Mutating a nanobody against the UPF0284 protein YN1551_0030

The target, YN1551_0030 from Saccharolobus islandicus: MIKEYYGAETFILNKDFAYILVIGTTDVSLIPGLTIAGATPELTHFTPAADAEYVLLGKCKSINTIPVSPTGIPTPALLTRASLSFINPLKIVVNAGSRILPKIPYIDLQGEPGKDIRKQALSMEKVNNIMENSIKLGEELSNEYELIMIGESIPAGTTTAMATLLALGYDAMDKVSSASPDNPKELKRKVVEEALRNLPTDSLQRLAKVSDPVLLGVAGTSLGFKGKILLAGGTQMTAAAAIINEFDKNKLKDITIGTTKWIVEDKFADMLSLAKQVGVKVLASMLDLSISAYEGIRAYEKGYVKEGVGAGGSAIMALVRGVSNNTLVRKIDELYSELVGSNNLHI

The starting nanobody: QVQLVETGGGLVQPGGSLRLSCTASGFTFSDYAMNWVRQAPGKGLEWLSGISYSGGSTSYADSVKGRFTISRDNAKNTLYLQMNSLQPDDTAVYFCARESGYWSDKYFDYWGQGTQVTVSS

Computed backbone of the complex, before any changes:
């Protein structure tokens, strides 16, 4: 049920852990081609708040609808909540720079929403705030935990991840994933190529130009933490690992990326090439959703969504504790039924 | 190369019916959820209806529920919208759109050129 790459091992994951969900937004998500003309483009800014609320509460407070697409495809936060229900770890929401703040408790890194990377994503002041405060958070977590799992929620975060990897010298063009089954690479390439013009020579200044607050928050928390780390995500976590490696060459020995099979098997991306280049270990959840009663859940098997909010890493954490695929899918179906049933109470 | 081509629009009297078709090419149609969206003159985009990749699940905006029926034929790579009881405020350009999958994105990565529907006496 779990596939191992580059020397990753599962037995280190059977410890008490805290789940850290880092949230933020970037104006890259507003670039045309990701939204319909005349739509409400700010809805994407609600994603991180709604995902965080759903993981913690089983409902959203920041939106008037449910986090389910018009054809029934749910947020990956639903997969995360289902998996974590068998473990019940401490869950900490960390605001790295979200335009819409969640209506639940969170730790604030005193960052800012990412601006368009074609100009300047973050000010150096806010980069320093994110890094200092997230490193401090990681150091504080070390007093209570030998293991943490870090997830992310940031719309368009794969575009900023590609820009970040390229800015740090990795061969990342066209290798990041998409929530779409076939990955619309042309728009991502154009945005990233423009962002990479005239890069400064300093690594932190490069990150200020082309990254996002969530990548910095994930990296800083990891840099401060003294134990084992599961970076729960897809290709964006290879970018986080690259930032970590830039500032501490010895840190990656304690880091594993935990992801989904849909990420590692994606024919339109190459997560394993990115992980190999960075030198980070990978675990993939082989969770089989084809047995779900709900077509919206089974859509993940077609390559929809693929990863987010720690879905792969949380499934791995449940699987190593002996939770079966059938048990996980039964819980996923239960939560899905509750979520869509709450919307059916229209009067 | 992904292409979506709508047909079946035209002029119809109030109370009349039309059936729109959308022919897909350049991708595996049966792997994608599909949607219909319209744009009335001088207005923004309005989502109308969605259908899952298999056709097993459908959804409708309140404005069209009971009057419009979405369907698909995966063997023919074709999406349909049956529109009944048409009224003048249904006058719009109608687009088929391929769903990109994330709930908070506007969900549609590829669009057809649109087909004009005019409801007028």
């Amino acid at each position: 049920m779990i596939k191992e790459y580059y020397g990753a091992e599962t037995f280190i994951l059977n410890k008490d852990f805290a789940y850290i969900l880092v949230i933020g937004t970037t104006d890259v998500s507003l670039i045309p081609g990701l939204t319909i003309a005349g739509a409400t483009p700010e809805l994407t800014h609600f994603t991180p708040a709604a995902d965080a609320e759903y993981v913690l509460l089983g409902k959203c407070k920041s939106i008037n609808t449910i986090p389910v697409s018009p054809t029934g495809i749910p947020t990956p936060a639903l997969l995360t909540r289902a998996s974590l229900s068998f473990i019940n770890p401490l869950k900490i929401v960390v605001n790295a720079g979200s335009r819409i703040l969640p209506k639940i408790p969170y730790i604030d890194l005193q960052g800012e929403p990412g601006k368009d990377i074609r100009k300047q994503a973050l000010s150096m002041e806010k980069v320093n705030n994110i890094m200092e405060n997230s490193i401090k958070l990681g150091e504080e977590l070390s007093n209570e935990y030998e293991l943490i799992m870090i997830g992310e929620s940031i719309p368009a975060g794969t575009t900023t991840a590609m820009a970040t990897l390229l800015a740090l010298g990795y061969d990342a063009m066209d290798k990041v994933s998409s929530a779409s089954p076939d990955n619309p690479k042309e728009l991502k390439r154009k945005v990233v190529e423009e962002a990479l013009r005239n890069l400064p020579t300093d690594s932190l200044q490069r990150l200020a130009k082309v990254s996002d607050p969530v990548l910095l928050g994930v990296a800083g928390t990891s840099l401060g933490f003294k134990g084992k780390i599961l970076l729960a995500g897809g290709t964006q976590m290879t970018a986080a690992a690259a930032i970590i490696n830039e500032f501490d060459k010895n840190k990656l020995k304690d880091i594993t990326i935990g992801t989904t099979k849909w990420i590692v098997e994606d024919k339109f991306a190459d997560m394993l090439s990115l992980a190999k280049q960075v030198g980070v270990k990978v675990l993939a959840s082989m969770l089989d959703l084809s047995i779900s009663a709900y077509e919206g859940i089974r859509a993940y098997e077609k390559g929809y969504v693929k990863e987010g909010v720690g879905a792969g890493g949380s499934a791995i954490m449940a699987l190593v504790r002996g939770v079966s695929n059938n048990t996980l899918v039964r819980k996923i179906d239960e939560l899905y039924s509750e979520l869509v049933g709450s919307n059916n109470l229209h009067i | 190369q992904v292409q979506l081509v709508e047909t079946g629009g035209g002029l119809v009297q109030p109370g009349g019916s039309l059936r729109l078709s959308c022919t897909a090419s350049g991708f595996t149609f049966s792997d994608y959820a599909m949607n219909w969206v319209r744009q009335a003159p001088g207005k923004g985009l309005e989502w109308l209806s969605g259908i899952s990749y298999s056709g097993g699940s459908t959804s409708y905006a309140d404005s069209v529920k009971g009057r419009f029926t979405i369907s698909r034929d995966n063997a023919k790579n074709t999406l349909y919208l049956q529109m009944n009881s048409l009224q003048p405020d249904d006058t719009a350009v109608y687009f088929c759109a391929r769903e990109s999958g994330y709930w908070s994105d506007k969900y549609f990565d590829y669009w057809g050129q649109g087909t004009q529907v005019t409801v007028s006496s």

The site consists largely of target loops, including P67–T71 and S178–D182, with helices supplying the charged D51, K188, E295 and K302. Numbering runs sequentially along each chain, not by an antibody scheme. All structures and binding effects here are computed predictions, not measurements. Each design modifies the working design, the best so far. Mutated residues belong to the binder, and their partners to the target.

Problem 1. In CDR3, S100 makes a backbone hydrogen bond with target S180, and K106 rests on T40. Tighter or looser binding after S100T and K106Y?

Solution. Neither, really, as predicted. T100 meets S180 and P181, and Y106 meets I36 and P70, but hydrogen bonds lost elsewhere may offset this packing. The start remains the working design.

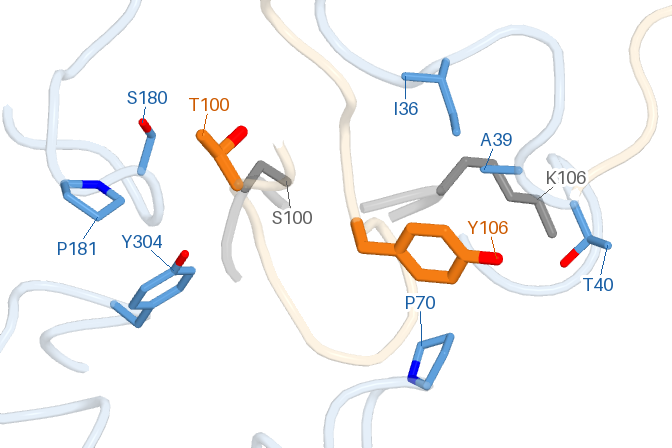
S100T and K106Y near target I36, P70 and S180, with old side chains gray, new ones orange and target residues blue. Throughout, dashed lines are the polar contacts of just the one model drawn; the text counts only contacts that most of the models share.

Problem 2. In CDR3, Y102 hydrogen-bonds to target D51 and contacts T47, P76, A179 and V305; K106 touches T40; Y107 has no steady partner. Any binding penalty from Y102L, K106Y and Y107G?

Solution. None is predicted, and no bonus either, so none is kept. L102 retains only A179 and G107 grazes I36, while Y106 against P70 may compensate.

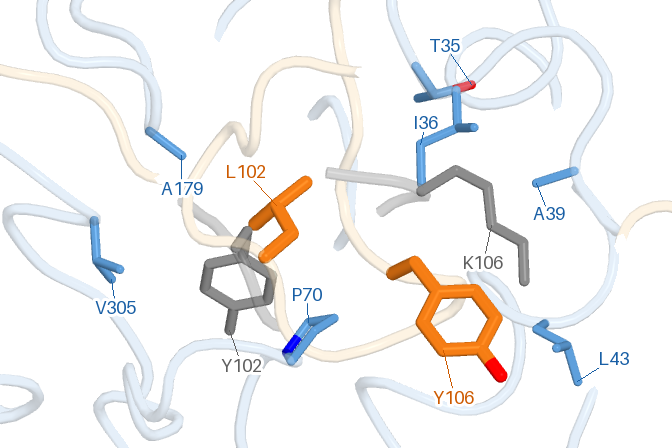
Y102L and K106Y near target P70, A179 and V305.

Problem 3. S100 holds target S180 through its backbone. Will S100N let the binder engage the target more strongly?

Solution. No, far less strongly in the prediction, and it is dropped. No reliable pose emerges, so contacts cannot explain why.

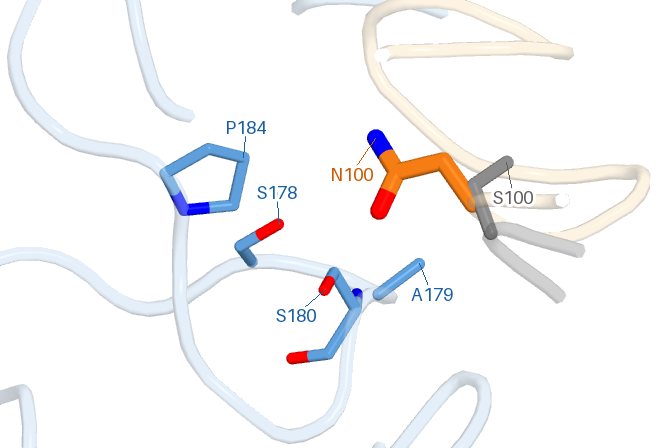
S100N near target S178, A179 and S180.

Problem 4. G56 in CDR2 just brushes target E295. Tighter or looser binding after G56A?

Solution. Predicted binding hardly moves, so glycine stays. A56 only skims E295 and I347, suggesting that the added methyl buries little surface.

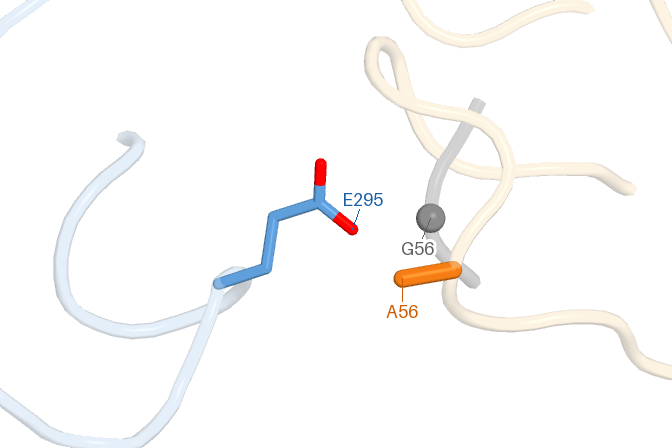
G56A beside target E295.

Problem 5. In CDR3, D105 grazes target T44 and K106 lies against T40. Any binding penalty from D105E and K106G?

Solution. None; it's a predicted bonus, and both enter the working design. E105 lies against P155 and hydrogen-bonds to the A156 backbone, while G106 brushes I36. Glutamate's reach and glycine's flexibility may cooperate, but neither is tested alone.

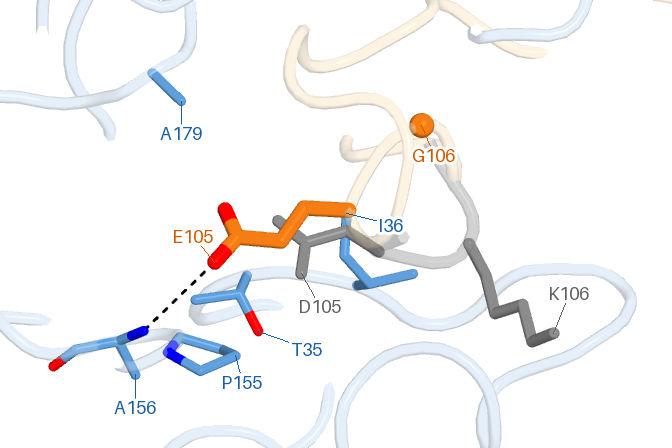
D105E and K106G near target I36, P155 and A156, with the old binder overlaid on the new pose.

Problem 6. In CDR3, G101 skims target residues including S69 and V305, Y102 hydrogen-bonds to D51 and T75, W103 covers a patch including I63, P67 and V68, and E105 holds P155 and A156. Will G101Y, Y102W, W103R and E105T strengthen engagement?

Solution. No, predicted binding is far weaker, and the set is discarded. With no dependable pose, the loss cannot be traced to any one mutation.

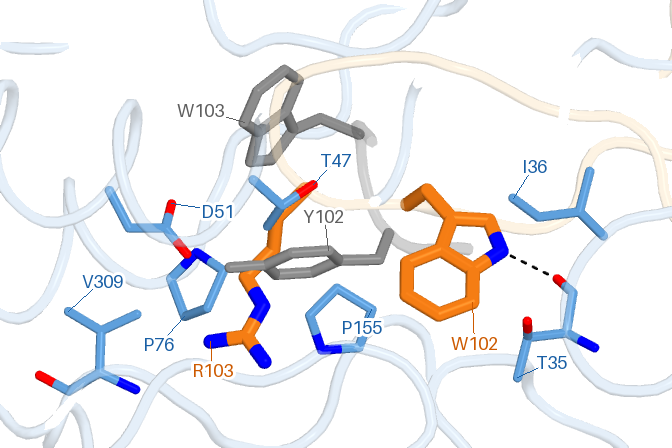
Y102W and W103R near target T47, D51 and P76.

Problem 7. G101 lightly touches target A179 and V305, E105 holds P155 and A156, and G106 brushes I36. Tighter or looser after G101P, E105D and G106T?

Solution. Looser, as modelled, so none is kept. P101 and T106 gain backbone bonds to V305 and L34 respectively, and D105 a salt bridge to K188. However, binder Y32 and S100 lose hydrogen bonds to target D182 and S180. Replacing both glycines may restrict the loop unfavorably.

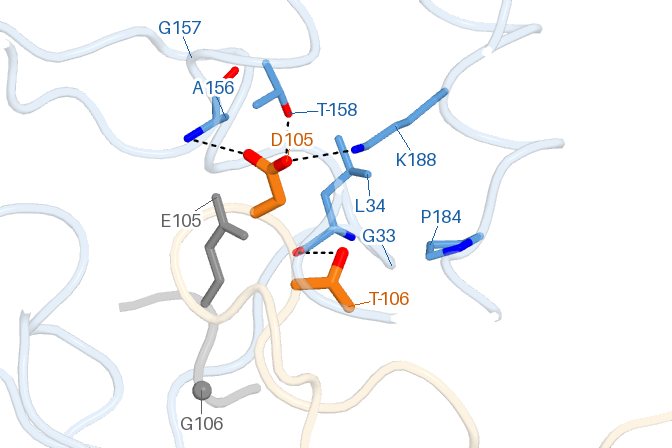
E105D and G106T near target L34, A156 and K188, with the old binder overlaid.

Problem 8. In CDR2, S52 hydrogen-bonds to target E295 and S59 to the P70 backbone. In CDR3, G101 skims V305, Y102 bonds to D51, and W103 covers the P67 patch. Any penalty from S52T, S59Y, G101Y, Y102W and W103R?

Solution. None; a slight predicted bonus makes this the working design. The pose shifts: T52 keeps E295, Y59 meets T71, Y101 meets S69 and V305, and W102 lacks a steady partner. R103 forms salt bridges with D51 and E152, plausibly repaying the lost aromatic packing. The same CDR3 trio fares badly in Problem 6, so the CDR2 mutations, retaining E105, or both seem to matter.

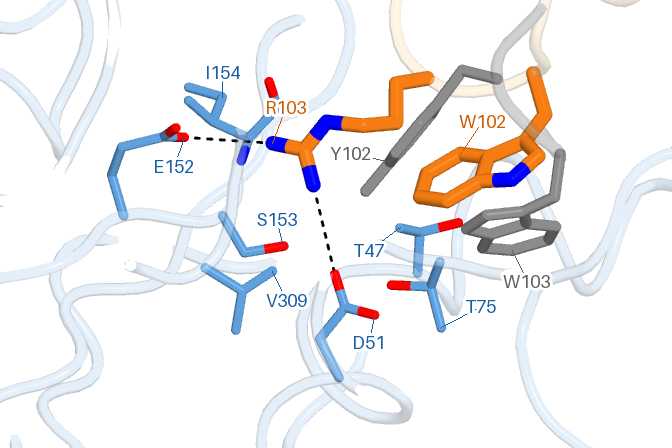
Y102W and W103R near target D51 and E152, with the old binder overlaid.

Problem 9. S30 in CDR1 grazes target K302; in CDR3, S104 skims P155–T158 and E105 now pairs with K188. Will S30D, S104D and E105T make the binder hold more strongly?

Solution. No, about as strongly by prediction, and the working design stands. D30 still grazes K302, D104 hydrogen-bonds to S178 and the A179 backbone, and T105 merely brushes I36. The new bonds may balance the lost salt bridge.

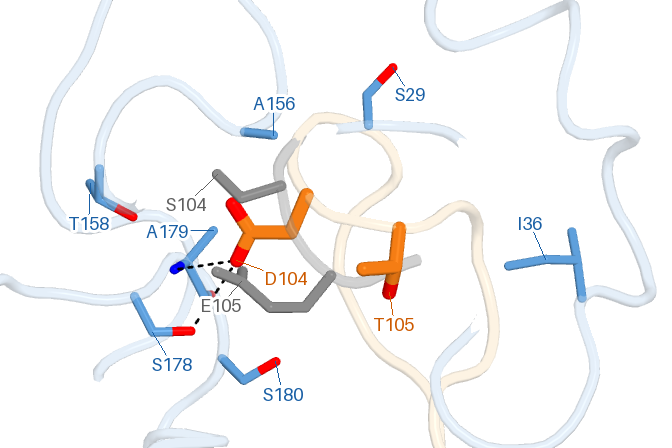
S104D and E105T near target I36, S178 and A179.

Problem 10. E105 pairs with target K188, and Y107 lies across A39, S69 and P70. Tighter or looser after E105T and Y107L?

Solution. Looser in the prediction, so the pair is dropped. The pose shifts, placing T105 on L43 and L107 on T44. Losing the salt bridge and hydrogen bonds to target Y304 probably contributes.

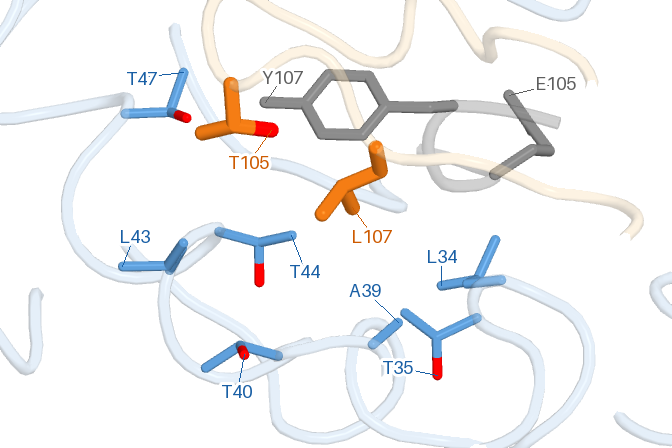
E105T and Y107L near target A39, L43 and T44.

Problem 11. S100 now only grazes target Y304. Any penalty from S100T?

Solution. No computed penalty, and no bonus, so serine stays. T100 gains packing against A179, perhaps offset by binder R103 losing its salt bridge to target D51.

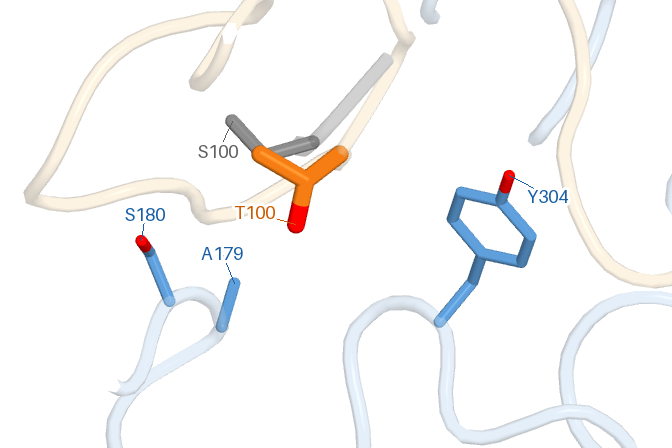
S100T near target A179, S180 and Y304.

Problem 12. S30 scarcely reaches target K302, and S104 skims P155–T158. Will S30D and S104D let the binder engage more strongly?

Solution. Yes, more strongly as modelled, and both join the working design. D30 remains peripheral, while D104 rests on A179 and hydrogen-bonds to its backbone. Binder E105 keeps target K188 and adds S178 and P184. Problem 9 differs only by E105T, so glutamate is the better partner for this pair here.

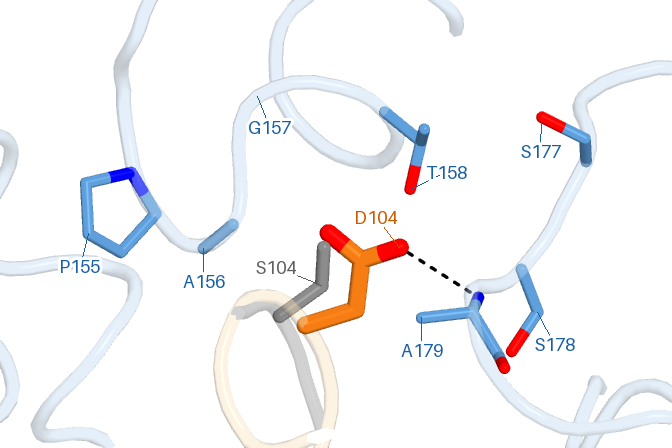
S104D near target T158, S178 and A179.

Problem 13. N35 in CDR1 brushes target P70 and T71. In CDR3, R98 pairs with D182, E99 hydrogen-bonds to S69, T71 and Y304, W102 contacts T47 and P67, and D104 holds A179. Tighter or looser after N35K, R98H, E99N, W102M and D104M?

Solution. Far looser, by prediction, and all are rejected. No trustworthy pose remains. Removing several charged anchors together is a plausible cause, though none can be singled out.

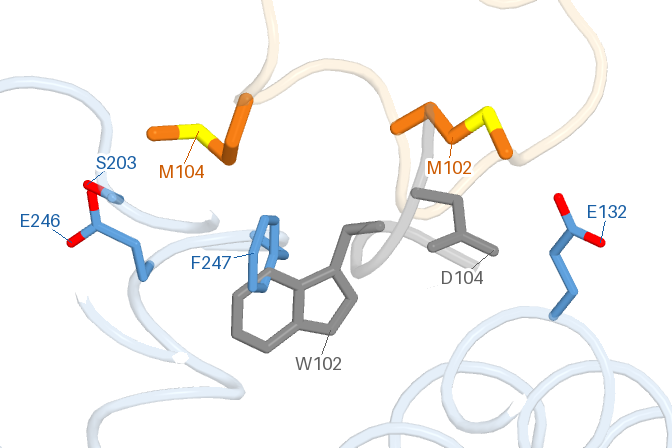
W102M and D104M with target E132, S203, E246 and F247, with the old binder overlaid.

Problem 14. F27 in CDR1 grazes target D182, and framework A61 has no steady partner. S100 skims S180 and Y304, E105 contacts S178, P184 and K188, and Y107 covers T40, S69 and P70. Any penalty from F27Y, A61V, S100G, E105T and Y107L?

Solution. None; the prediction is a bonus, and all are carried forward. Y27, V61 and G100 add no contacts. T105 hydrogen-bonds to S180 and retains P184, while L107 meets P70 and I347. Binder R103 trades target E152 for T47 and P155, and binder D104 pairs with target K188. That replacement salt bridge, or glycine's flexibility, may explain why E105T and Y107L are tolerated here, unlike in Problem 10.

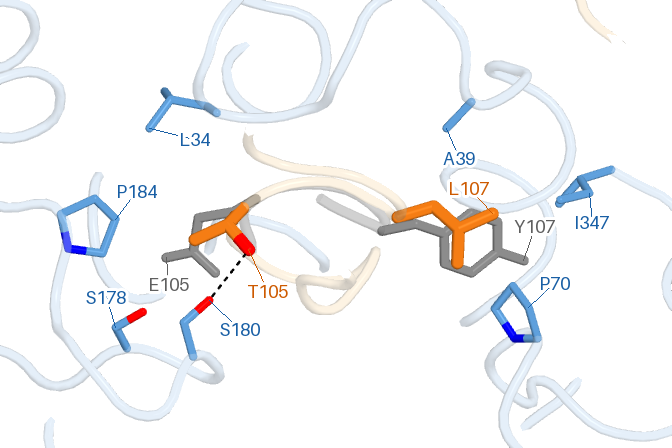
E105T and Y107L near target P70, S180, P184 and I347.

Problem 15. G100 lightly touches target S180 and Y304. Will G100T strengthen engagement?

Solution. No, the modelled hold weakens, so glycine stays. T100 presses against S180, but binder W102 loses target P67, and binder R103 loses T47 and P155. Threonine matches serine in earlier designs, so this version of the loop may need glycine's freedom.

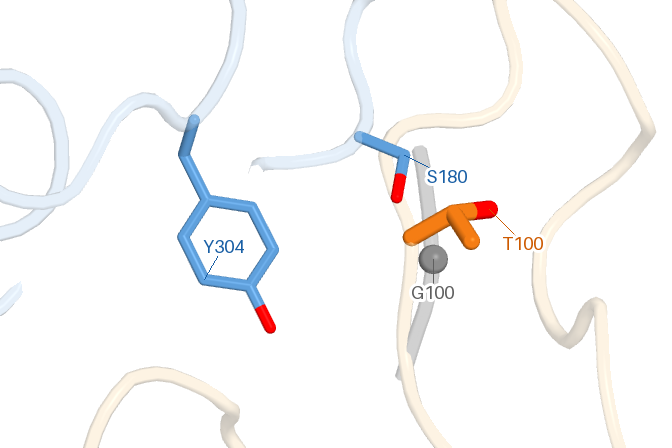
G100T near target S180 and Y304.

Problem 16. Y27 just reaches target D182. Tighter or looser after Y27R?

Solution. Looser, as predicted, and tyrosine stays. R27 finds no steady partner despite the nearby acid, and binder R103 and T105 lose target P155 and S180 respectively. The aromatic ring may support the loops indirectly.

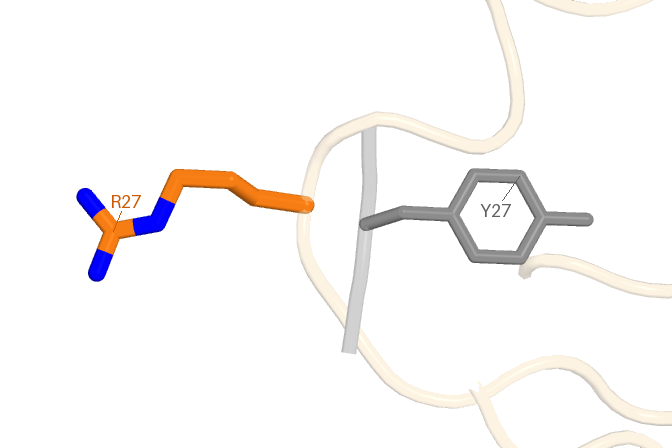
Y27R with the old binder overlaid and no target residue close enough to draw.

The best design comes from Problem 14 and carries F27Y, S30D, S52T, S59Y, A61V, S100G, G101Y, Y102W, W103R, S104D, D105T, K106G and Y107L. Its predicted binding is far better than the start's, with moderate confidence in the interface.

Its sequence: QVQLVETGGGLVQPGGSLRLSCTASGYTFDDYAMNWVRQAPGKGLEWLSGITYSGGSTYYVDSVKGRFTISRDNAKNTLYLQMNSLQPDDTAVYFCAREGYWRDTGLFDYWGQGTQVTVSS

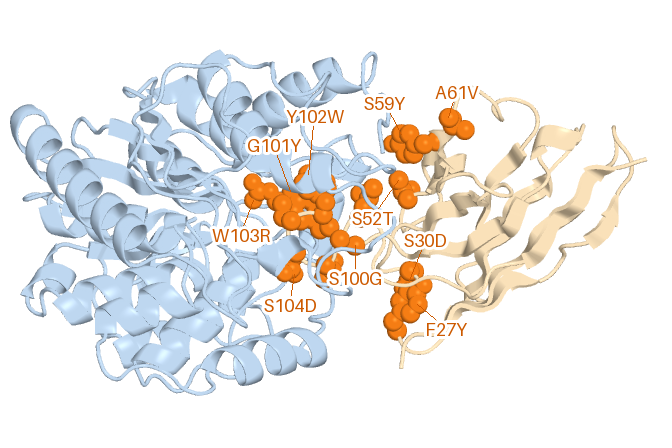
The final complex, with the target pale blue, the binder pale orange and side chains that differ from the start as orange spheres.

For this target, the predictions favor complementary charges: binder D31, R98, R103 and D104 facing target K302, D182, D51 and K188 respectively. They favor small hydroxyl side chains at binder 52 and 54 for target E295, and glutamate at 99 for target S69 and T71. Aromatics at binder 53, 59, 101 and 102 supply packing, while binder W47, L107 and F108 surround target P70. These roles are inferred from contacts, since every gain comes from grouped mutations.

The predictions also favor an aromatic at binder 27 and a flexible CDR3, with glycine at 100 and 106. They disfavor asparagine at 100, arginine at 27, replacing the loop's glycines with proline and threonine together, and removing several charged anchors at once.